Changes to a minibinder against a Streptomyces I36 family protein

The target was a peptidase inhibitor family I36 protein from Streptomyces.

Target sequence: MTSTRNSRIAAMAAGGVLALTAALGSGAGAASAGERAWAGCERGEICVYSGPGGTGTRCDWYPDDPDWLTGAETCTIRVRSIWNNGEAGGFDDVKFYFDTDYRNYYACARNQWRGETGPDAGVKLRSHRWSKTC

Starting binder: QELPEFLKNLSPEESKEFKDFLKEFEEEQKKNGVKTPEQLAEFMNEAQKQNGMSEKLDDFPKMDPETQLFYLLLLYRQYKKQQRKQQQ

This is the structural model for those sequences.
Amino acid sequence: MTSTRNSRIAAMAAGGVLALTAALGSGAGAASAGERAWAGCERGEICVYSGPGGTGTRCDWYPDDPDWLTGAETCTIRVRSIWNNGEAGGFDDVKFYFDTDYRNYYACARNQWRGETGPDAGVKLRSHRWSKTC
Amino acid sequence: QELPEFLKNLSPEESKEFKDFLKEFEEEQKKNGVKTPEQLAEFMNEAQKQNGMSEKLDDFPKMDPETQLFYLLLLYRQYKKQQRKQQQ
């Protein structure tokens, strides 16, 4: 059946035993990531932080996210700093928005840009997407 | 034939895993009888949903091959991220 096929995609993409070795690094990430600037922003991710200079609570994504309050990667912080650690080429810039569904444009982080939002209290954002240009 | 720039920096292990992922993605399409662009878009959207992604890519079948690979790399990496979280 069609729904069964779709469920098996997720199960098959669950990566078998080889993904287990990558997952063994998972225990290390919890403690060390929390203490270092720009911690936990993996290559290919867009990352935002509640503190200046890549400190505080982190939210991170590989894909676009049309609503930061849904999906596997929920994010409720006020954003003080941003690192676009995306791979160069193609859709390697990130646009951020105040509202869901890419509405109410805030700013664009170019590939590998690290920096801070302006306000000391941070900014509240609701969506982002990868883009070919700013 | 040259790889897209965003693939050139993958480690040998990640490159092998991504190639295996692409093979599995293609085999699942065959098993599920995906033949039309509309079926491919539905297949891709369901794969994204199963990995916790909120985006829909209804235009996926119309994208050039490099752009399709970009979104498949994002899907693969999201899948790995979700596996790490489920094992914690």
């Amino acid at each position: 059946m069609t729904s069964t096929r779709n469920s098996r995609i997720a199960a098959m993409a669950a990566g078998g035993v080889l993904a287990l070795t990558a997952a063994l690094g998972s225990g290390a990430g919890a403690a060390s990531a929390g203490e270092r600037a720009w911690a936990g922003c993996e290559r290919g991710e867009i990352c935002v932080y509640s503190g200046p200079g890549g400190t505080g609570t982190r939210c991170d994504w590989y894909p676009d996210d049309p609503d930061w309050l849904t999906g596997a990667e929920t994010c409720t912080i006020r954003v003080r700093s941003i690192w676009n650690n995306g791979e160069a080429g193609g859709f390697d810039d990130v646009k951020f928005y105040f509202d869901t569904d890419y509405r109410n444009y805030y700013a664009c982080a170019r590939n590998q840009w690290r920096g801070e939002t302006g306000p000391d209290a941070g900014v509240k954002l609701r969506s982002h997407r990868w883009s070919k240009t700013c | 034939q040259e790889l897209p720039e965003f693939l050139k920096n993958l480690s040998p292990e990640e490159s092998k895993e991504f190639k295996d992922f692409l093979k599995e993605f293609e085999e699942e399409q065959k098993k599920n009888g995906v033949k039309t662009p509309e079926q491919l878009a539905e297949f891709m959207n369901e794969a994204q949903k199963q990995n916790g992604m909120s985006e829909k890519l209804d235009d996926f079948p119309k994208m050039d091959p490099e752009t399709q690979l970009f979104y498949l790399l994002l899907l693969y990496r999201q899948y790995k991220k979700q596996q790490r979280k489920q094992q914690q």

All structures and binding effects here were computed, and only experiments could confirm them.

1. The first mutant changed the binder's phenylalanine 21 to methionine and glycine 52 to asparagine. Phe21, in helix 1, had no lasting target contact, while loop residue Gly52 hydrogen-bonded backbone to backbone with target Ala72. Predicted affinity was far lower, so the starting design remained the current lead. The binder sat differently, with Asn52 only grazing Ala72. The loop may have needed glycine's backbone freedom, though Met21 could also have contributed.

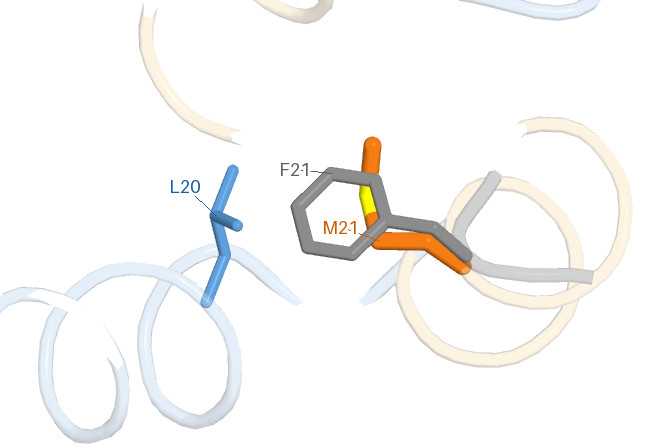
Phenylalanine 21 to methionine near target Leu20, with the old binder overlaid on the new pose (old side chain gray, new orange, target blue). Here and below, any dashes link polar atoms that lie close in one sampled model; the text goes by what most predictions agree on, which may be fewer bonds.

2. Next came glutamate 28 to leucine and lysine 81 to asparagine. Glu28 rested against target Ile9. Lys81, in helix 3, formed salt bridges with target Glu45, Asp60 and Glu73, hydrogen-bonded to the Asp60 backbone and lay against Tyr62. By the model, this mutant was far less likely to bind. No reliable complex emerged, plausibly because short, neutral asparagine could not satisfy that acidic cluster.

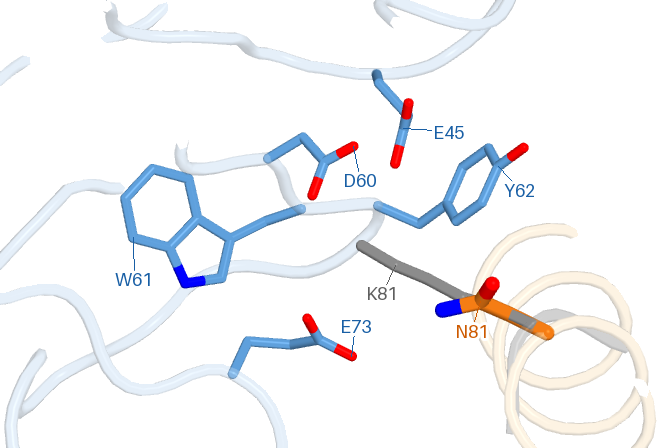
Lysine 81 to asparagine, overlaid on the earlier pose, with target Glu45, Asp60, Tyr62 and Glu73.

3. Glutamate 17 to glutamine was paired with leucine 74 to glutamate. Glu17 made no consistent contact, and Leu74, in helix 3, brushed target Tyr62, Pro63 and Trp130. The pair was predicted to be strongly deleterious. The binder could not be placed with confidence, perhaps because burying a carboxylate beside those rings was too costly.

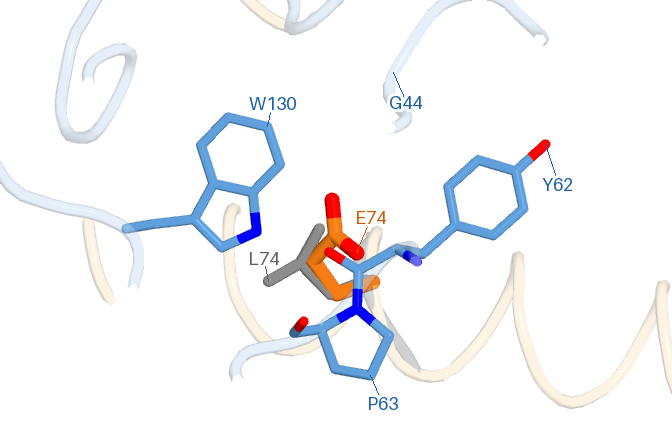
Leucine 74 to glutamate, overlaid on the earlier pose, with target Tyr62, Pro63 and Trp130.

4. This mutant carried asparagine 32 to tryptophan and arginine 77 to valine. Asn32, in helix 1, hydrogen-bonded to target Arg5, while Arg77, in helix 3, lay on target Tyr62 and formed a salt bridge with Glu87. Predicted affinity fell steeply, and there was no dependable pose. Valine lacks arginine's charge and reach, and tryptophan is much bulkier than asparagine, so either could have been responsible.

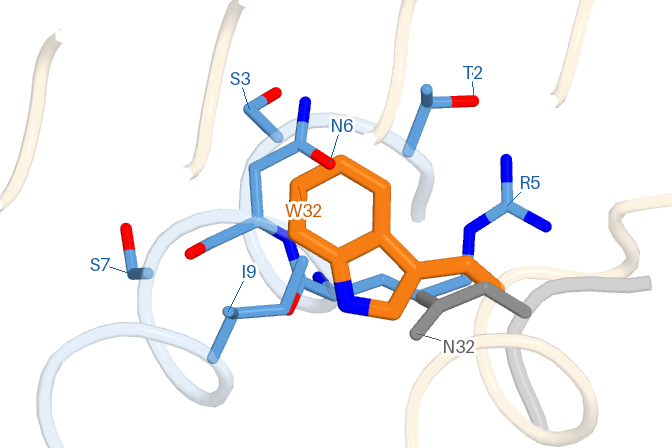
Asparagine 32 to tryptophan, overlaid on the earlier pose, with target Arg5, Asn6, Ser7 and Ile9.

5. Neighbours in helix 3 changed together: arginine 77 to glutamine and glutamine 78 to tyrosine. Arg77 engaged target Tyr62 and Glu87, and Gln78 leaned on target Pro63. The mutant was predicted to bind much more weakly, and its placement was uncertain. Glutamine's inability to form a salt bridge may have mattered, as may the added bulk at 78.

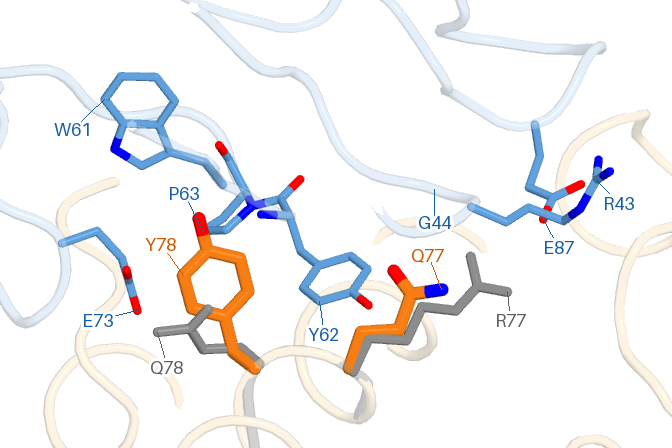
Arginine 77 to glutamine and glutamine 78 to tyrosine, overlaid on the earlier pose, with target Tyr62, Pro63, Glu73 and Glu87.

6. Serine 11 to proline came with glutamine 50 to alanine. Ser11, in a loop, had no regular partner, and Gln50, in helix 2, skimmed target Asn6. Predicted affinity was higher, and the mutant became the current lead. The binder shifted, with Pro11 against target Arg43 and Ala50 just reaching Ala10, although binder Lys85 lost its hydrogen bond to target Ala72. Proline may have stiffened the loop while adding contact, but its effect was not separated from alanine's.

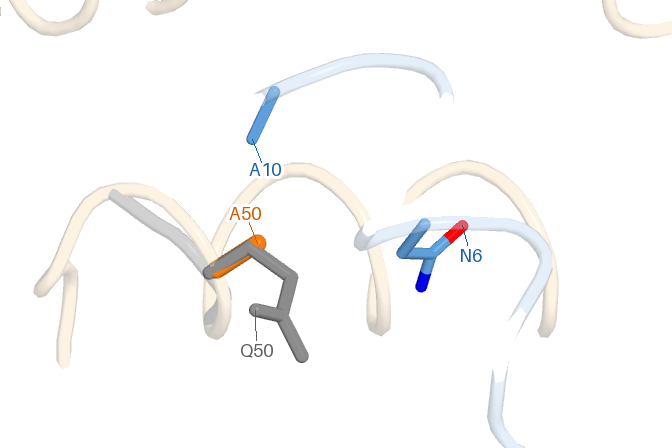
Glutamine 50 to alanine, with target Asn6 and Ala10.

7. In helix 3, the changes were phenylalanine 70 to tryptophan and leucine 74 to isoleucine. Phe70 sat against target Phe91 and Trp130, while Leu74 only loosely met Tyr62, Pro63 and Trp130. The pair was predicted to be beneficial, and both were carried forward. Trp70 kept the same aromatic partners, and Ile74 now nestled against Tyr62 and Pro63. A larger ring and different branching probably fitted this hydrophobic surface more closely.

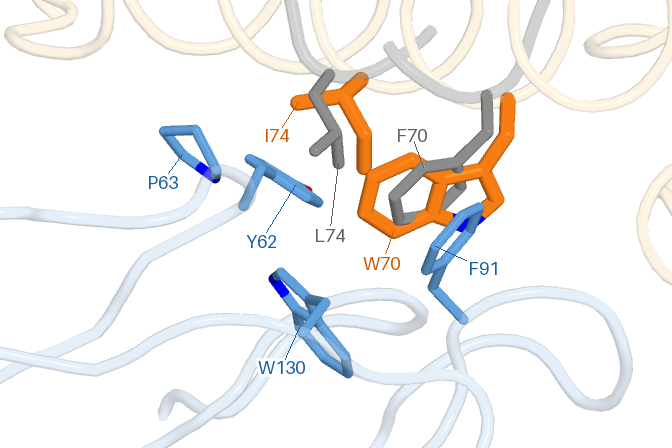
Phenylalanine 70 to tryptophan and leucine 74 to isoleucine, with target Tyr62, Pro63, Phe91 and Trp130.

8. Arginine 77 to glutamate was combined with lysine 81 to glutamate. Arg77 paired with target Glu87, though close to the like-charged Arg43, and Lys81 paired with Glu45, Asp60 and Glu73. The model made this mutant far less likely to bind than the current lead and gave no trustworthy pose. Repulsion between the new glutamates and the target's acids was the likely cause.

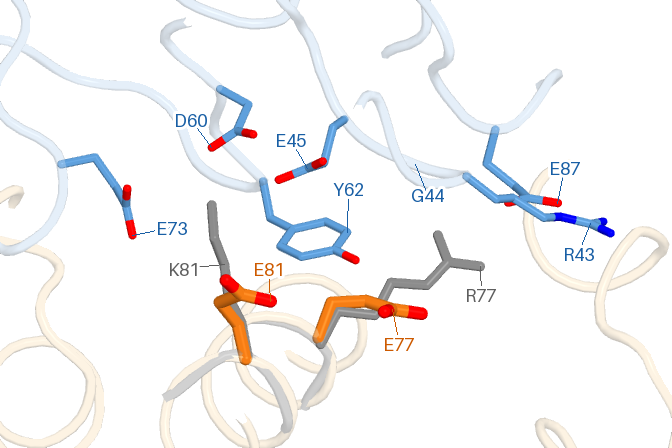
Arginine 77 and lysine 81 to glutamate, overlaid on the earlier pose, with target Arg43, Glu45, Asp60, Glu73 and Glu87.

9. The next changes were leucine 10 to valine and glutamine 87 to asparagine. Loop residue Leu10 lightly touched target Arg43 and Glu87, and the binder's Gln87, at the end of helix 3, grazed target Leu20. Predicted affinity was lower. Val10 kept only faint contact with Glu87, Asn87 had no stable partner, and a backbone hydrogen bond between binder Phe6 and target Ala88 disappeared. Valine may have subtly repositioned the N-terminal loop.

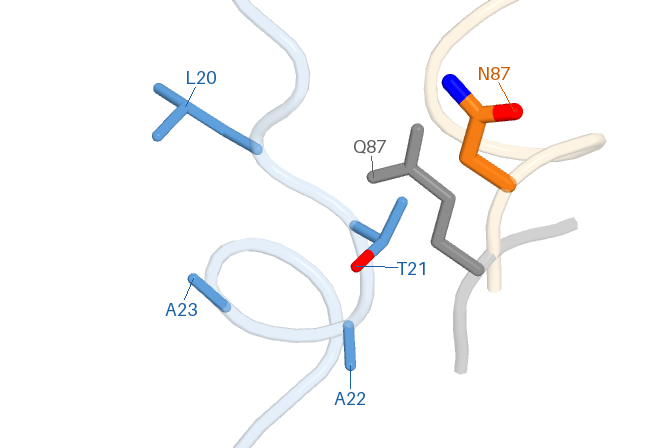
Glutamine 87 to asparagine, with target Leu20, Thr21, Ala22 and Ala23.

10. Glutamate 24 to alanine accompanied glutamate 55 to proline. Glu24 just reached target Ile9, while loop residue Glu55 hydrogen-bonded to target Tyr102 near the like-charged Asp64. The mutant was predicted to bind far more weakly. In a shifted pose, Pro55 lay against target Pro63 and Asp64. Binder Trp70 gained hydrogen bonds to the target backbone, but Phe6 and Lys81 lost theirs. Losing the Tyr102 contact and constraining the loop perhaps outweighed any relief from repulsion.

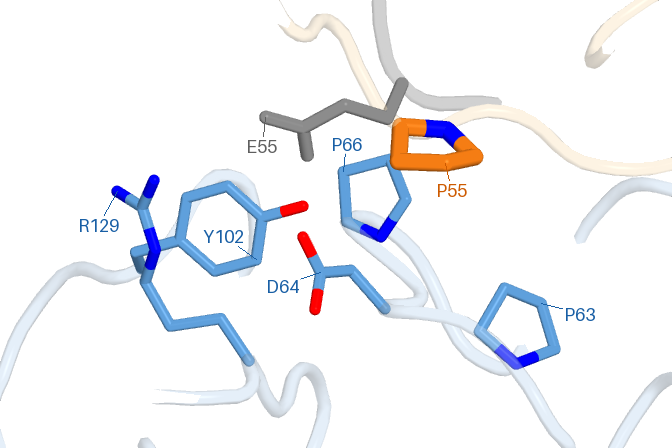
Glutamate 55 to proline, with target Pro63, Asp64, Tyr102 and Arg129.

11. This mutant had proline 11 to tryptophan and phenylalanine 25 to leucine. Pro11 rested on target Arg43, and Phe25, in helix 1, brushed target Ile9. Predicted affinity dropped sharply, with no well-defined complex. Those modest contacts did not explain so large a loss, though the loop's shape or the binder's internal packing may have suffered.

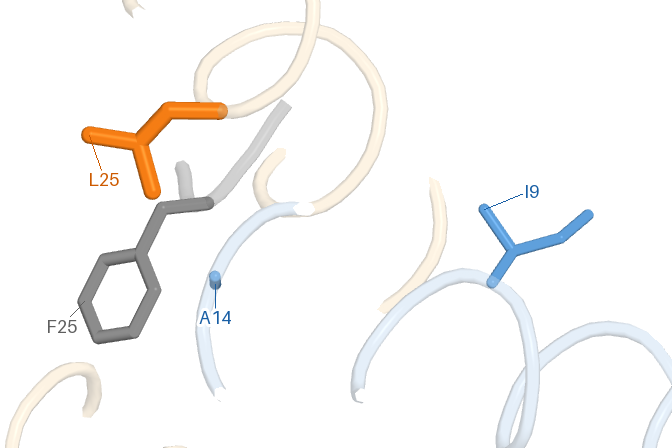
Phenylalanine 25 to leucine, with target Ile9 and Ala14.

12. Leucine 10 to glutamine was tried with arginine 77 to tyrosine. Leu10 skimmed target Arg43 and Glu87, while Arg77 bridged to the same glutamate and lay on Tyr62. Together they were predicted to be highly deleterious, and the pose was unresolved. An aromatic ring probably could not replace the positive charge, although glutamine 10 may have added to the loss.

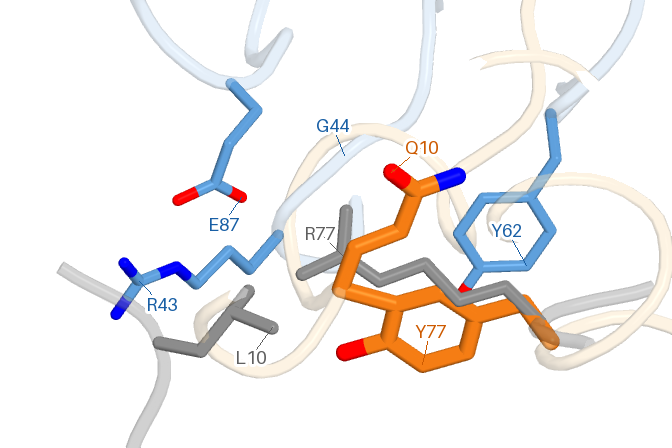
Arginine 77 to tyrosine and leucine 10 to glutamine, overlaid on the earlier pose, with target Arg43, Tyr62 and Glu87.

13. Then came glutamate 24 to arginine and arginine 77 to histidine. Glu24 had marginal contact with target Ile9, and Arg77 held Tyr62 and Glu87. Binding was much less likely, by the model. The binder moved, Arg24 found no lasting partner, and His77 kept the Tyr62 contact without the salt bridge. Histidine is shorter and mostly neutral, which suggested that packing alone was insufficient here, though the charge reversal at 24 clouded the comparison.

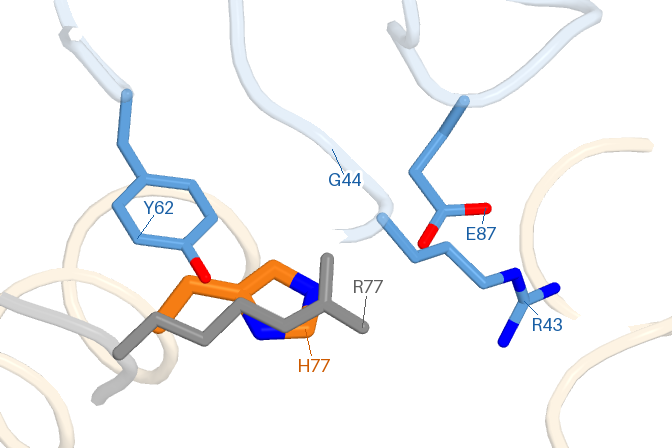
Arginine 77 to histidine, with target Arg43, Tyr62 and Glu87.

14. Lysine 31 to glutamate was paired with serine 54 to threonine. Lys31, in helix 1, had no persistent contact, and loop residue Ser54 sat against target Pro66. The mutant was predicted to bind more tightly and became the current lead. In a shifted pose, Thr54 met target Thr70, binder Glu31 and Glu24 formed salt bridges with target Arg8, and binder Glu28 hydrogen-bonded to that arginine's backbone. A more acidic helix face probably suited Arg8, though threonine may also have helped.

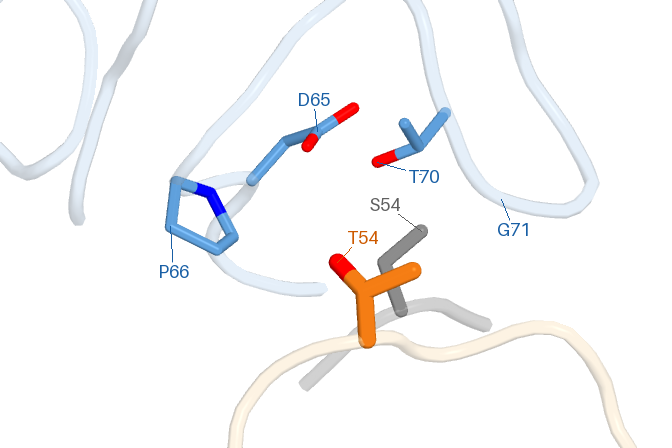
Serine 54 to threonine, with target Asp65, Pro66, Thr70 and Gly71.

15. Glutamate 42 to tyrosine came with lysine 81 to phenylalanine. Glu42, in helix 2, had no consistent target partner, whereas Lys81 reached past target Tyr62 to Glu45, Asp60 and Glu73. Predicted affinity was far lower. Tyr42 stayed unengaged, Phe81 kept only Tyr62, and the displaced binder lost the hydrogen bond from Gly52 to target Ala72. Leaving the acidic cluster without its countercharge was the likeliest explanation.

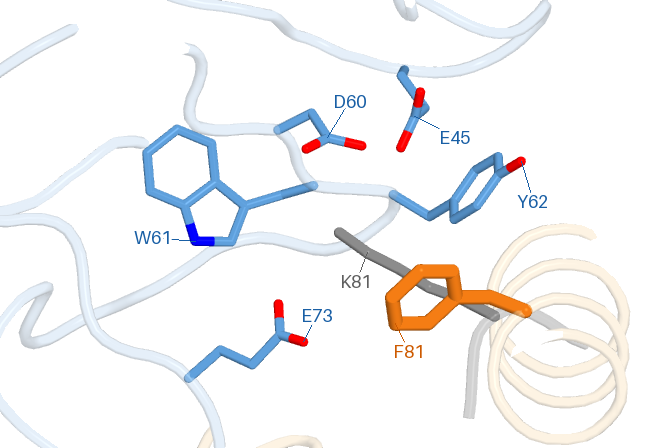
Lysine 81 to phenylalanine, with target Glu45, Asp60, Tyr62 and Glu73.

16. Leucine 10 to arginine was combined with glutamate 46 to leucine. Leu10 grazed target Arg43 and Glu87, and Glu46, in helix 2, just reached target Thr2. The mutant was predicted to bind much more weakly and had no convincing placement. The light contacts offered little explanation, though arginine may have been repelled by Arg43 or disturbed the loop's packing.

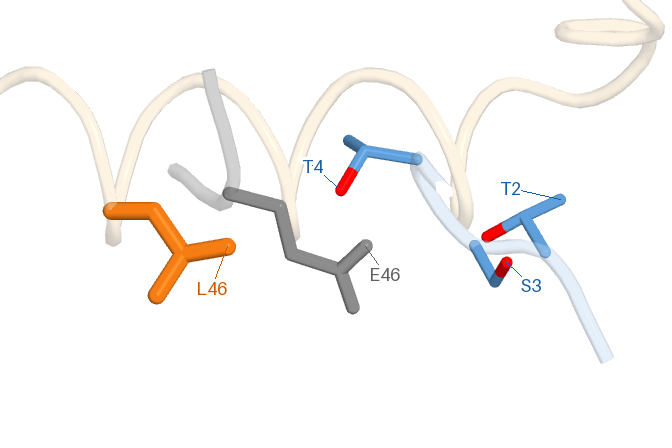
Glutamate 46 to leucine, overlaid on the earlier pose, with target Thr2, Ser3 and Thr4.

The best design was mutant 14, with a confidently modelled interface and far higher predicted affinity than the start. It carried serine 11 to proline, lysine 31 to glutamate, glutamine 50 to alanine, serine 54 to threonine, phenylalanine 70 to tryptophan and leucine 74 to isoleucine.

Final binder: QELPEFLKNLPPEESKEFKDFLKEFEEEQKENGVKTPEQLAEFMNEAQKANGMTEKLDDFPKMDPETQLWYLLILYRQYKKQQRKQQQ

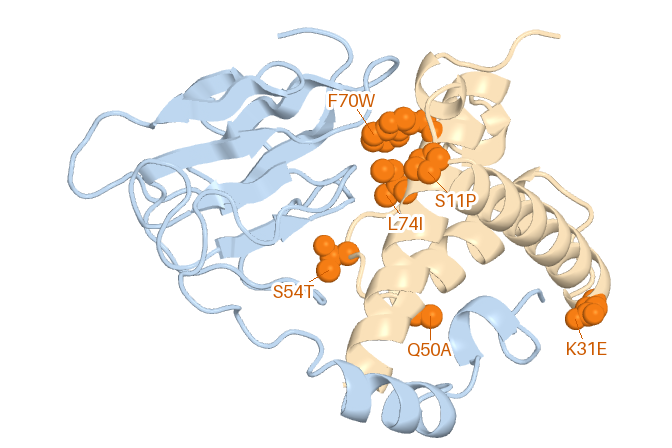
The whole final complex, with the target pale blue, the binder pale orange and side chains that differ from the start as orange spheres.

The predictions favored a helix 3 with both positive and hydrophobic side chains. Binder Arg77 faced target Glu87, and Lys81 faced target Glu45, Asp60 and Glu73. A large aromatic at binder position 70 suited target Phe91 and Trp130, and a branched hydrophobic residue at 74 suited Tyr62 and Pro63.

In helix 1, they favored glutamates at 24, 27, 28 and 31 around target Arg8, with binder Phe21 and Phe25 against target Ile9. In the binder's loops, they favored Leu10 and Pro11 near target Arg43, Gly52 at the Ala72 backbone, Thr54 against Thr70, and Glu55 reaching Tyr102 and Arg129.

Since all changes came in pairs, these single-position preferences remained inferences. The clearest thing to avoid was removing the positive charge at binder position 77 or 81, as every such mutant had far lower predicted affinity. The predictions also disfavored mutants that put an acid at 74 or proline at 55, or that replaced Leu10 or Gly52.